# Side-chain recognition between a nanobody and guanylate kinase

The starting design was a nanobody that sat with all three of its CDR loops against guanylate kinase from an Acidobacteriota bacterium.

Target sequence: MEKANLFIVTAPSGAGKTTLLKRLLRDIDNLIFSVSYTTRPPRDGERHGRDYFFSTVKEFKELRDRGEFLEWAEVHGNYYATSRSFVMSHIKKGIDVVLDIDVAGAEQVRQKMKDALSIFIVPPSLEALRERLVNRNKDTTEVIERRLANASSELKMARDFNFILVNDDLDRCYANLKSVFLVSRLKKEQTVRKIQRMIENYS

Starting nanobody, numbered sequentially rather than by an antibody convention: QVQLVESGGGLVQPRGSLRLSCAASGFGYTVPGISWYRQAPGKEREMVSTIIFFLNSTNYSDSVKGRFTISRDNAKNTVYLHMNSLKPEDTAVYYCNALRRFFDPWGQGTQVTVSS

In the binder's CDR3, Phe102 lay against target Thr18, Leu21, Lys22, Leu25 and Phe33. Binder Arg101 formed a salt bridge with target Asp51, as did binder Asp104 with target Arg47 and Arg50. CDR2 covered target His48, Gly49, Phe53, Ser85 and Phe86, while CDR1 reached target Val35 and Ile95.

All structures here were computed, and the outcomes drawn from them were predictions, not measurements.

## Isoleucine 52 to asparagine

Binder Ile52, in CDR2, rested on the target loop at His48 and Gly49. Mutating it to asparagine was predicted to destabilize the complex greatly. The variant could not be placed reliably, so its contacts were unknown, but a polar amide was probably a poor substitute for hydrocarbon packing.

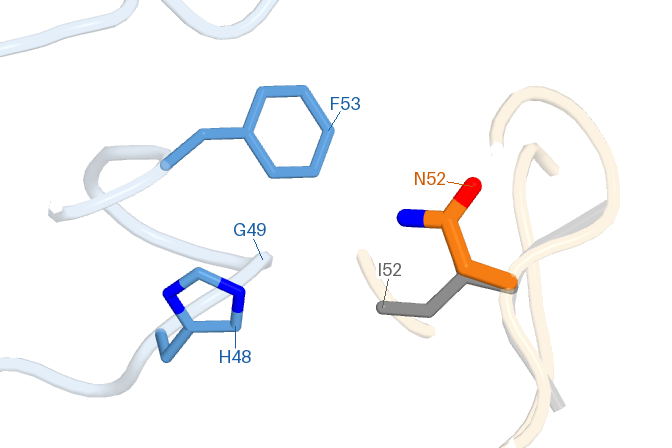
Isoleucine 52 to asparagine near target His48, Gly49 and Phe53, with the old side chain gray, the new one orange and target residues blue. The close-ups each come from a single predicted structure, whose polar contacts are dashed; the discussion ignores those that don't recur across predictions.

## Phenylalanine 54 to tyrosine

Binder Phe54, also in CDR2, touched target Phe53, Ser85 and Phe86. With tyrosine there, the modelled interaction got weaker. The ring kept its partners, but binder Ile52 lost target His48 and Gly49, and binder Leu55 lost target Phe53. Accommodating the hydroxyl may have displaced the loop.

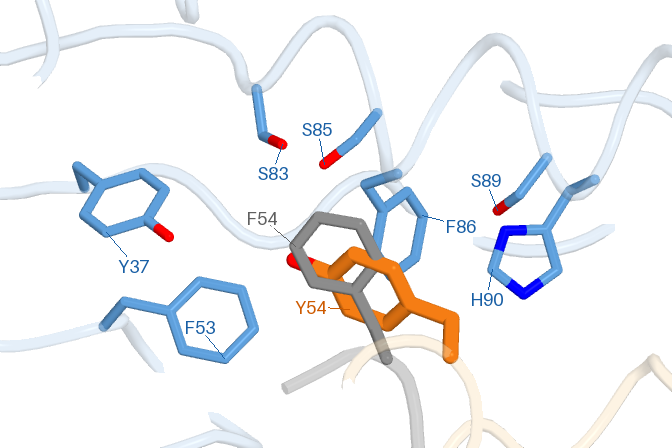
Phenylalanine 54 to tyrosine among target residues including Phe53, Ser85 and Phe86.

## Tyrosine 29 to phenylalanine

In CDR1, binder Tyr29 only grazed target Ile95. Removing its hydroxyl was computed to be favorable, and this variant replaced the start as the working design. Phe29 had no lasting contact, but binder Phe27 gained one with target Asp29, suggesting an indirect benefit.

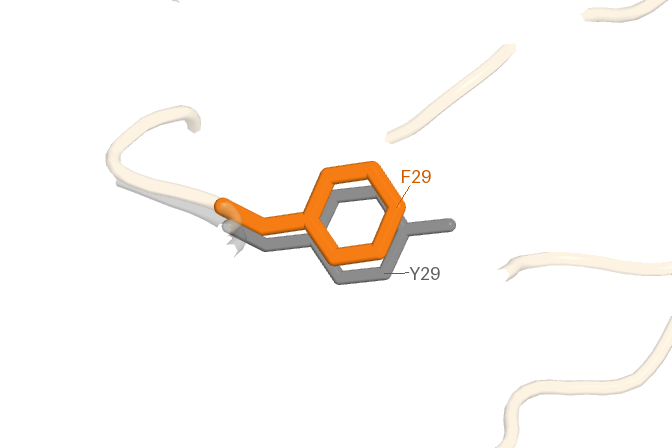
Tyrosine 29 to phenylalanine, with no target residue near enough to draw.

## Phenylalanine 54 to tyrosine, leucine 55 to lysine and leucine 99 to histidine

Before these mutations, binder Phe54 met target Phe53, Ser85 and Phe86, binder Leu55 met target His48 and Phe53, and CDR3's Leu99 met target Arg50. The variant ranked about level with the working design and was not kept.

Tyr54 added target His90, Lys55 hydrogen-bonded to target Tyr37, and His99 to the backbone of target Gly49. Binder Ser35 lost its hydrogen bond to target Arg47, and binder Ile52 traded target His48 and Gly49 for Phe53. Gains and losses may have cancelled.

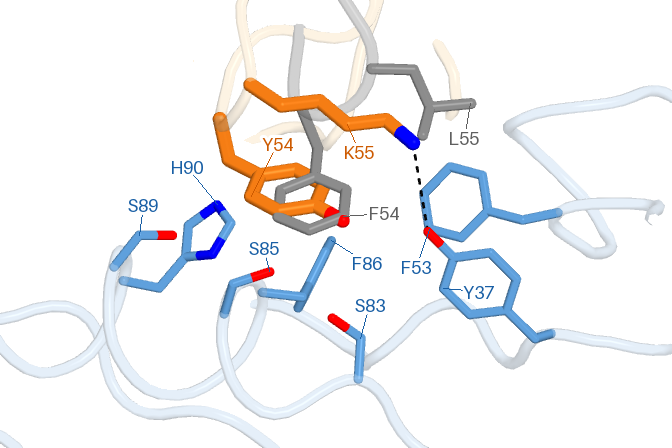
Phenylalanine 54 to tyrosine and leucine 55 to lysine near target Tyr37, Phe53, Phe86 and His90.

## Valine 31 to isoleucine

Binder Val31, in CDR1, brushed target Ile32. Lengthening it to isoleucine brought a predicted loss. The contact stayed marginal, while binder Ile52 and Leu55 both left target His48. The added bulk seemed to disturb the fit elsewhere.

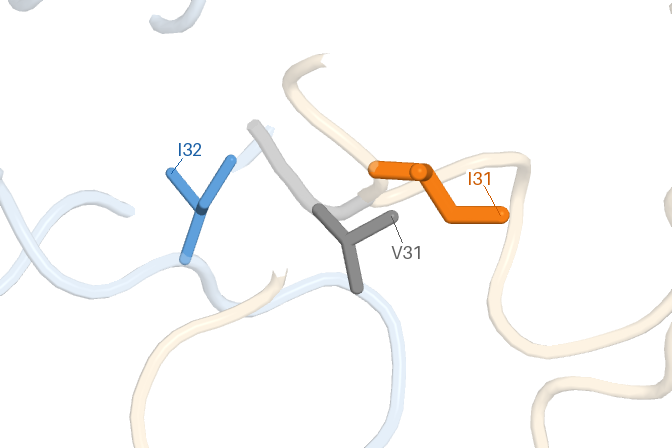
Valine 31 to isoleucine beside target Ile32.

## Phenylalanine 27 to leucine

Binder Phe27, in CDR1, lay across target loop residues Asp29 and Asn30. The leucine variant ranked lower. Leu27 found no steady partner, probably because it lacked the ring's reach and flat face.

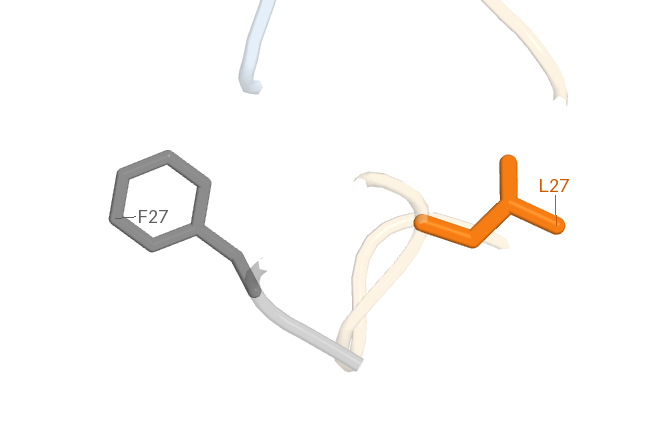
Phenylalanine 27 to leucine, with the old binder overlaid on the new pose and no target residue near enough to draw.

## Phenylalanine 54 to leucine

This mutation removed the binder ring that faced target Phe53, Ser85 and Phe86. It was computed to be strongly unfavorable. Leu54 kept both phenylalanines but lost Ser85, and binder Phe102 lost target Leu21. A branched chain probably matched the aromatic patch less well than a ring.

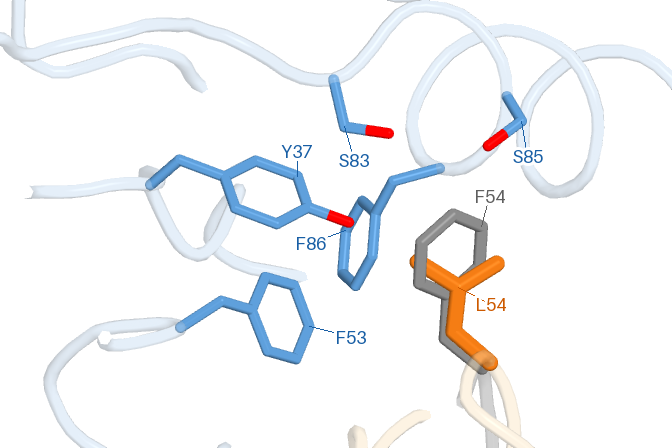
Phenylalanine 54 to leucine near target Phe53, Ser85 and Phe86.

## Phenylalanine 54 to tyrosine, with Phe29 present

Tyrosine again replaced binder Phe54 against target Phe53, Ser85 and Phe86, now as the sole change to the working design. The predicted loss was large. Tyr54 also reached target His90, but binder Ile52 left target His48 and Gly49, and binder Ser35 lost its bond to target Arg47. The mutations at binder positions 55 and 99 had apparently offset this cost in the earlier triple variant.

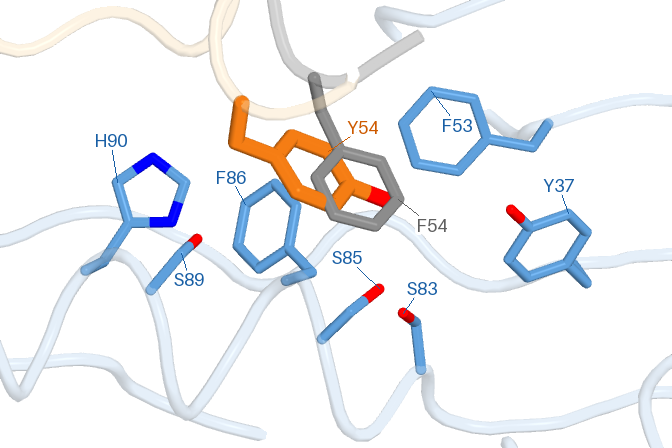
Phenylalanine 54 to tyrosine near target Phe53, Ser85, Phe86 and His90.

## Valine 31 to threonine

Binder Val31, at the edge of target Ile32, became the similarly shaped but polar threonine. The modelled interaction was essentially unchanged, and valine stayed. Thr31 kept the faint contact, although binder Phe27 lost target Asp29. Shape may have mattered more than polarity here.

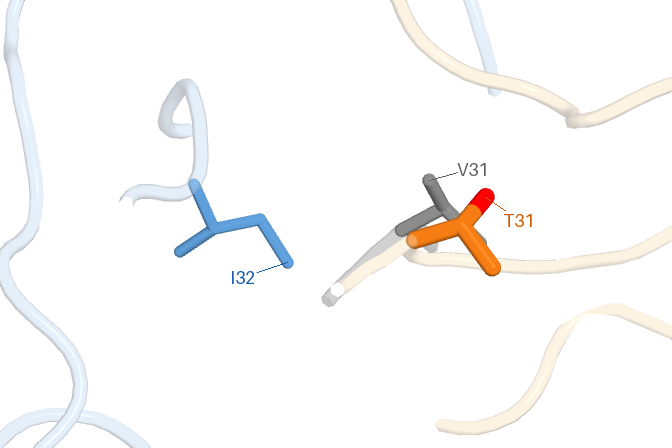
Valine 31 to threonine beside target Ile32.

## Phenylalanine 54 to valine

Valine took the place of binder Phe54 on target Phe53, Ser85 and Phe86. This was predicted to destabilize the complex. Like leucine, Val54 retained the two phenylalanines and lost Ser85, again suggesting a preference for the ring. The contacts did not explain why valine cost less than leucine.

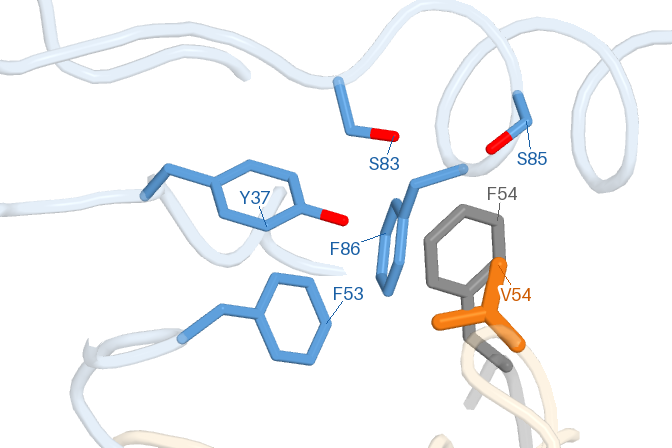
Phenylalanine 54 to valine near target Phe53, Ser85 and Phe86.

## Valine 31 to serine, phenylalanine 54 to glycine and leucine 99 to glutamine

These mutations replaced binder Val31 near target Ile32, binder Phe54 on the aromatic patch, and binder Leu99 on target Arg50. The variant ranked far lower, and no dependable arrangement of the complex emerged. Loss of the ring was a plausible cause, though the three effects could not be separated.

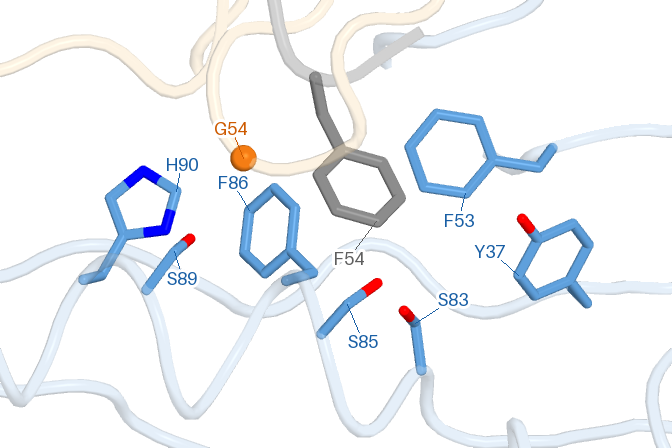
Phenylalanine 54 to glycine with target residues including Phe53, Ser85 and Phe86.

## Aspartate 104 to tyrosine

Binder Asp104 paired its negative charge with target Arg47 and Arg50. With tyrosine, the modelled interaction got much weaker. Tyr104 held no steady contact, the nanobody shifted, and binder Arg101 lost its salt bridge to target Asp51. The carboxylate had probably helped to position CDR3.

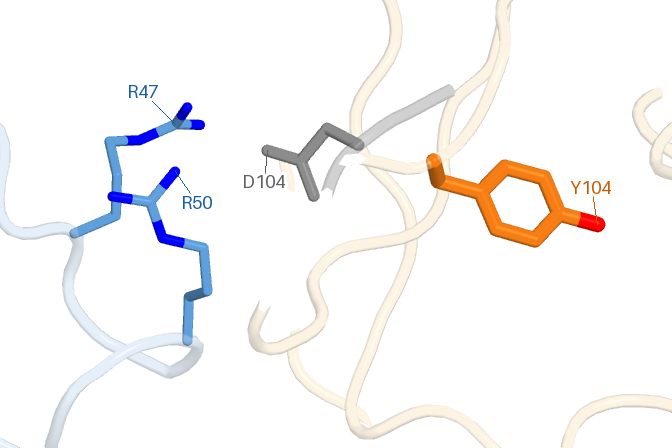
Aspartate 104 to tyrosine with target Arg47 and Arg50.

## Proline 32 to tyrosine, serine 35 to tryptophan and arginine 100 to glutamate

In CDR1, binder Pro32 touched target Val35 and binder Ser35 hydrogen-bonded to target Arg47, while CDR3's Arg100 skimmed target Arg50. Together the mutations were computed to be unfavorable.

Tyr32 spread over target Ile32, Val35, Phe53 and Phe86 and bonded to the backbone of target Gly49. Trp35, however, merely grazed target His48, and Glu100 formed no salt bridge. Binder Arg101 also came close to the like-charged target Arg50. That repulsion and the lost serine bond may have outweighed the new packing.

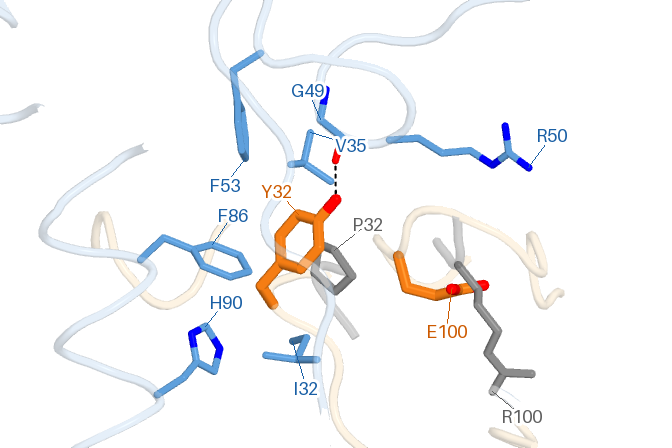
Proline 32 to tyrosine and arginine 100 to glutamate near target Val35, Gly49, Arg50 and Phe86.

## Threonine 30 to isoleucine

Binder Thr30, in CDR1, leaned on target Ile95. Isoleucine gave a predicted loss. It added target Asn30, but binder Ser35 lost its bond to target Arg47, and binder Ile52 left target His48 and Gly49. The local contact apparently came at the expense of more useful ones.

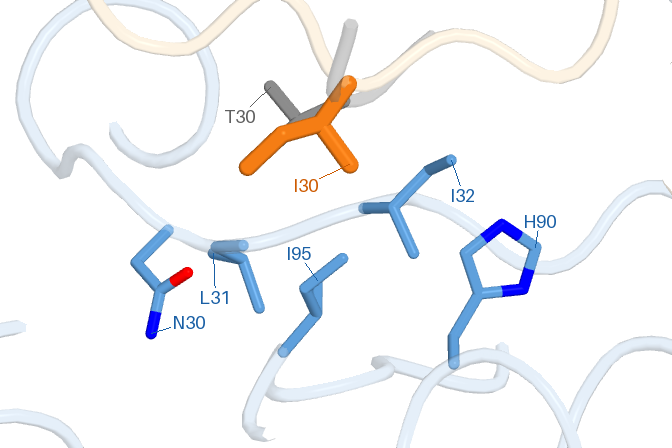
Threonine 30 to isoleucine near target Asn30, Leu31 and Ile95.

## Phenylalanine 29 to glycine, proline 32 to asparagine and serine 57 to threonine

Binder Pro32 touched target Val35, whereas binder Phe29 and CDR2's Ser57 had no regular partners. The combination was predicted to stabilize the complex, and all three mutations entered the working design.

Asn32 hydrogen-bonded to the backbone of target Gly49 and met target Phe86. Gly29 lightly touched target Ile32, His90 and Ile95, and Thr57 remained free. The new bond and a more pliable CDR1 may have helped, but no mutation was tested alone.

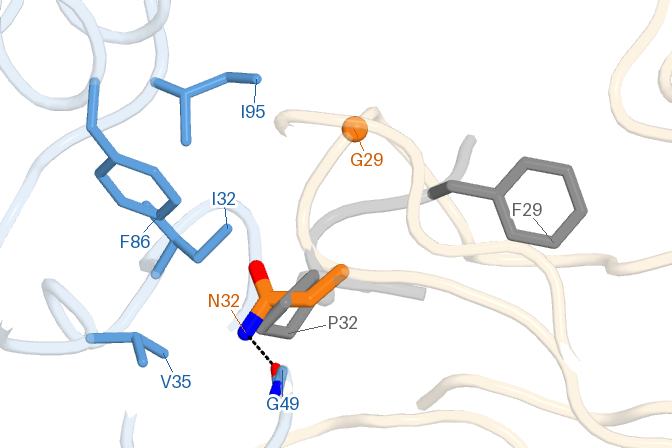
Proline 32 to asparagine and phenylalanine 29 to glycine near target Val35, Gly49, Phe86 and Ile95.

## Isoleucine 52 to threonine

Binder Ile52 still rested on target His48 and Gly49. The threonine variant ranked below the working design. Thr52 scarcely reached either residue, and binder Leu55 lost target His48. As with asparagine, a polar side chain seemed unable to supply the packing.

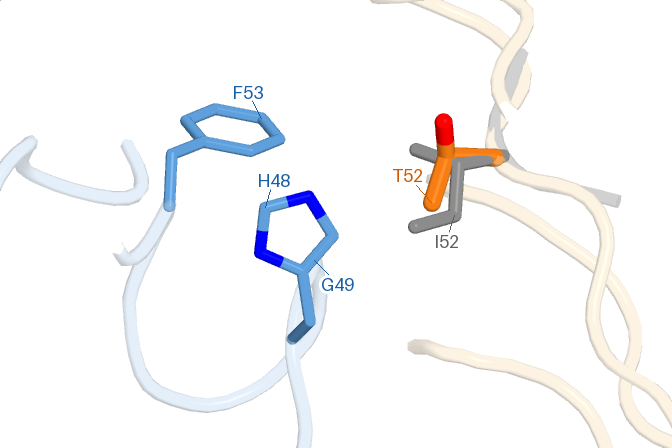
Isoleucine 52 to threonine near target His48, Gly49 and Phe53.

## Asparagine 32 to tryptophan

Binder Asn32 bonded to the backbone of target Gly49 and touched target Phe86. Tryptophan produced a large predicted loss. It kept both contacts and added target Ile32 and Val35, but binder Ile52 and Leu55 came away from target His48, as in the Tyr32 variant. The bulky ring probably crowded CDR2 off that loop.

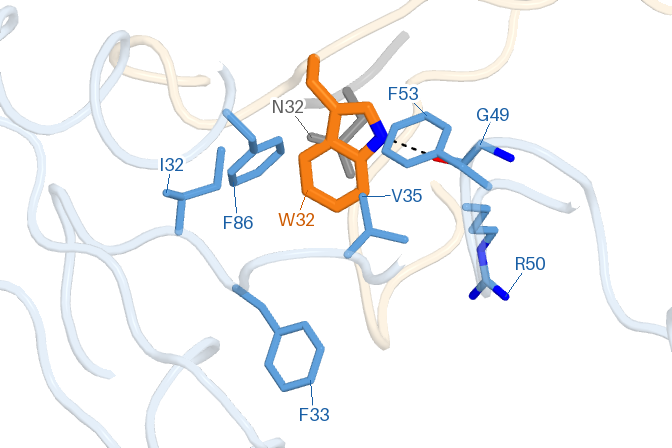
Asparagine 32 to tryptophan near target Ile32, Val35, Gly49 and Phe86.

## Phenylalanine 103 to glutamine

Binder Phe103, in CDR3, lay against Arg26 on a target helix. With glutamine the modelled interaction got stronger, and the mutation was kept. Gln103 only brushed target Leu25, Arg26 and Arg50, while binder Thr30 regained target Ile95. An amide may have suited these charged surroundings, although the contacts gave no clear explanation.

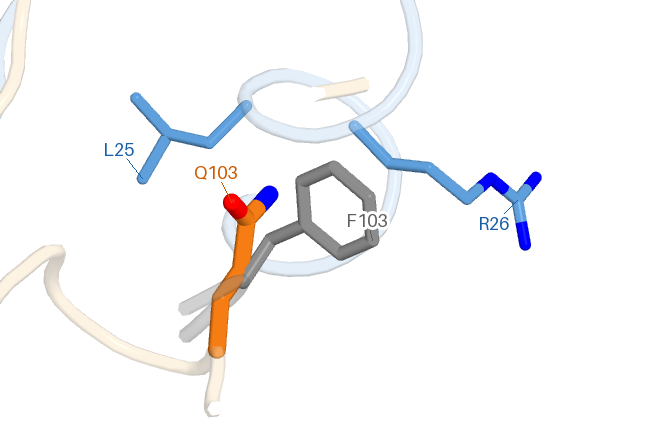
Phenylalanine 103 to glutamine beside target Leu25 and Arg26.

## The resulting design and the target's preferences

The best design overall was: QVQLVESGGGLVQPRGSLRLSCAASGFGGTVNGISWYRQAPGKEREMVSTIIFFLNTTNYSDSVKGRFTISRDNAKNTVYLHMNSLKPEDTAVYYCNALRRFQDPWGQGTQVTVSS

It carried tyrosine 29 to glycine, proline 32 to asparagine, serine 57 to threonine and phenylalanine 103 to glutamine. It ranked far higher than the start, and its interface was predicted with confidence.

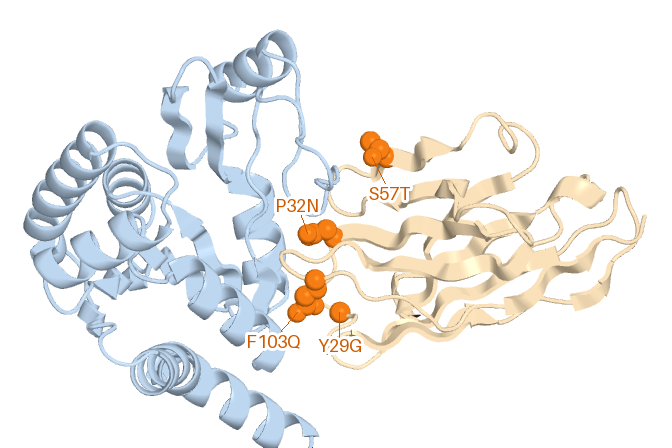
The final complex, with the target pale blue, the binder pale orange and side chains that differ from the start as orange spheres.

The predictions favored nonpolar side chains in the binder's CDR2, with isoleucine at 52 against target His48 and phenylalanine at 54 against target Phe53 and Phe86. In CDR3 they favored aspartate at 104, facing target Arg50, and glutamine over phenylalanine at 103. Binder Phe102 on the target helix and binder Arg101 on target Asp51 also carried the interface, though neither was varied.

In CDR1, the predictions favored a ring at 27 and modest side chains at 30 and 31. Asparagine at 32 and serine at 35 supplied hydrogen bonds to target Gly49 and Arg47, respectively.

The changes to avoid, on these predictions, were polar residues at 52, a lone replacement of the ring at 54, loss of the charge at 104, and added bulk at 30 to 32. Larger side chains often gained contacts of their own yet ranked lower, with CDR2 losing its modelled hold on the target loop at His48 and Gly49.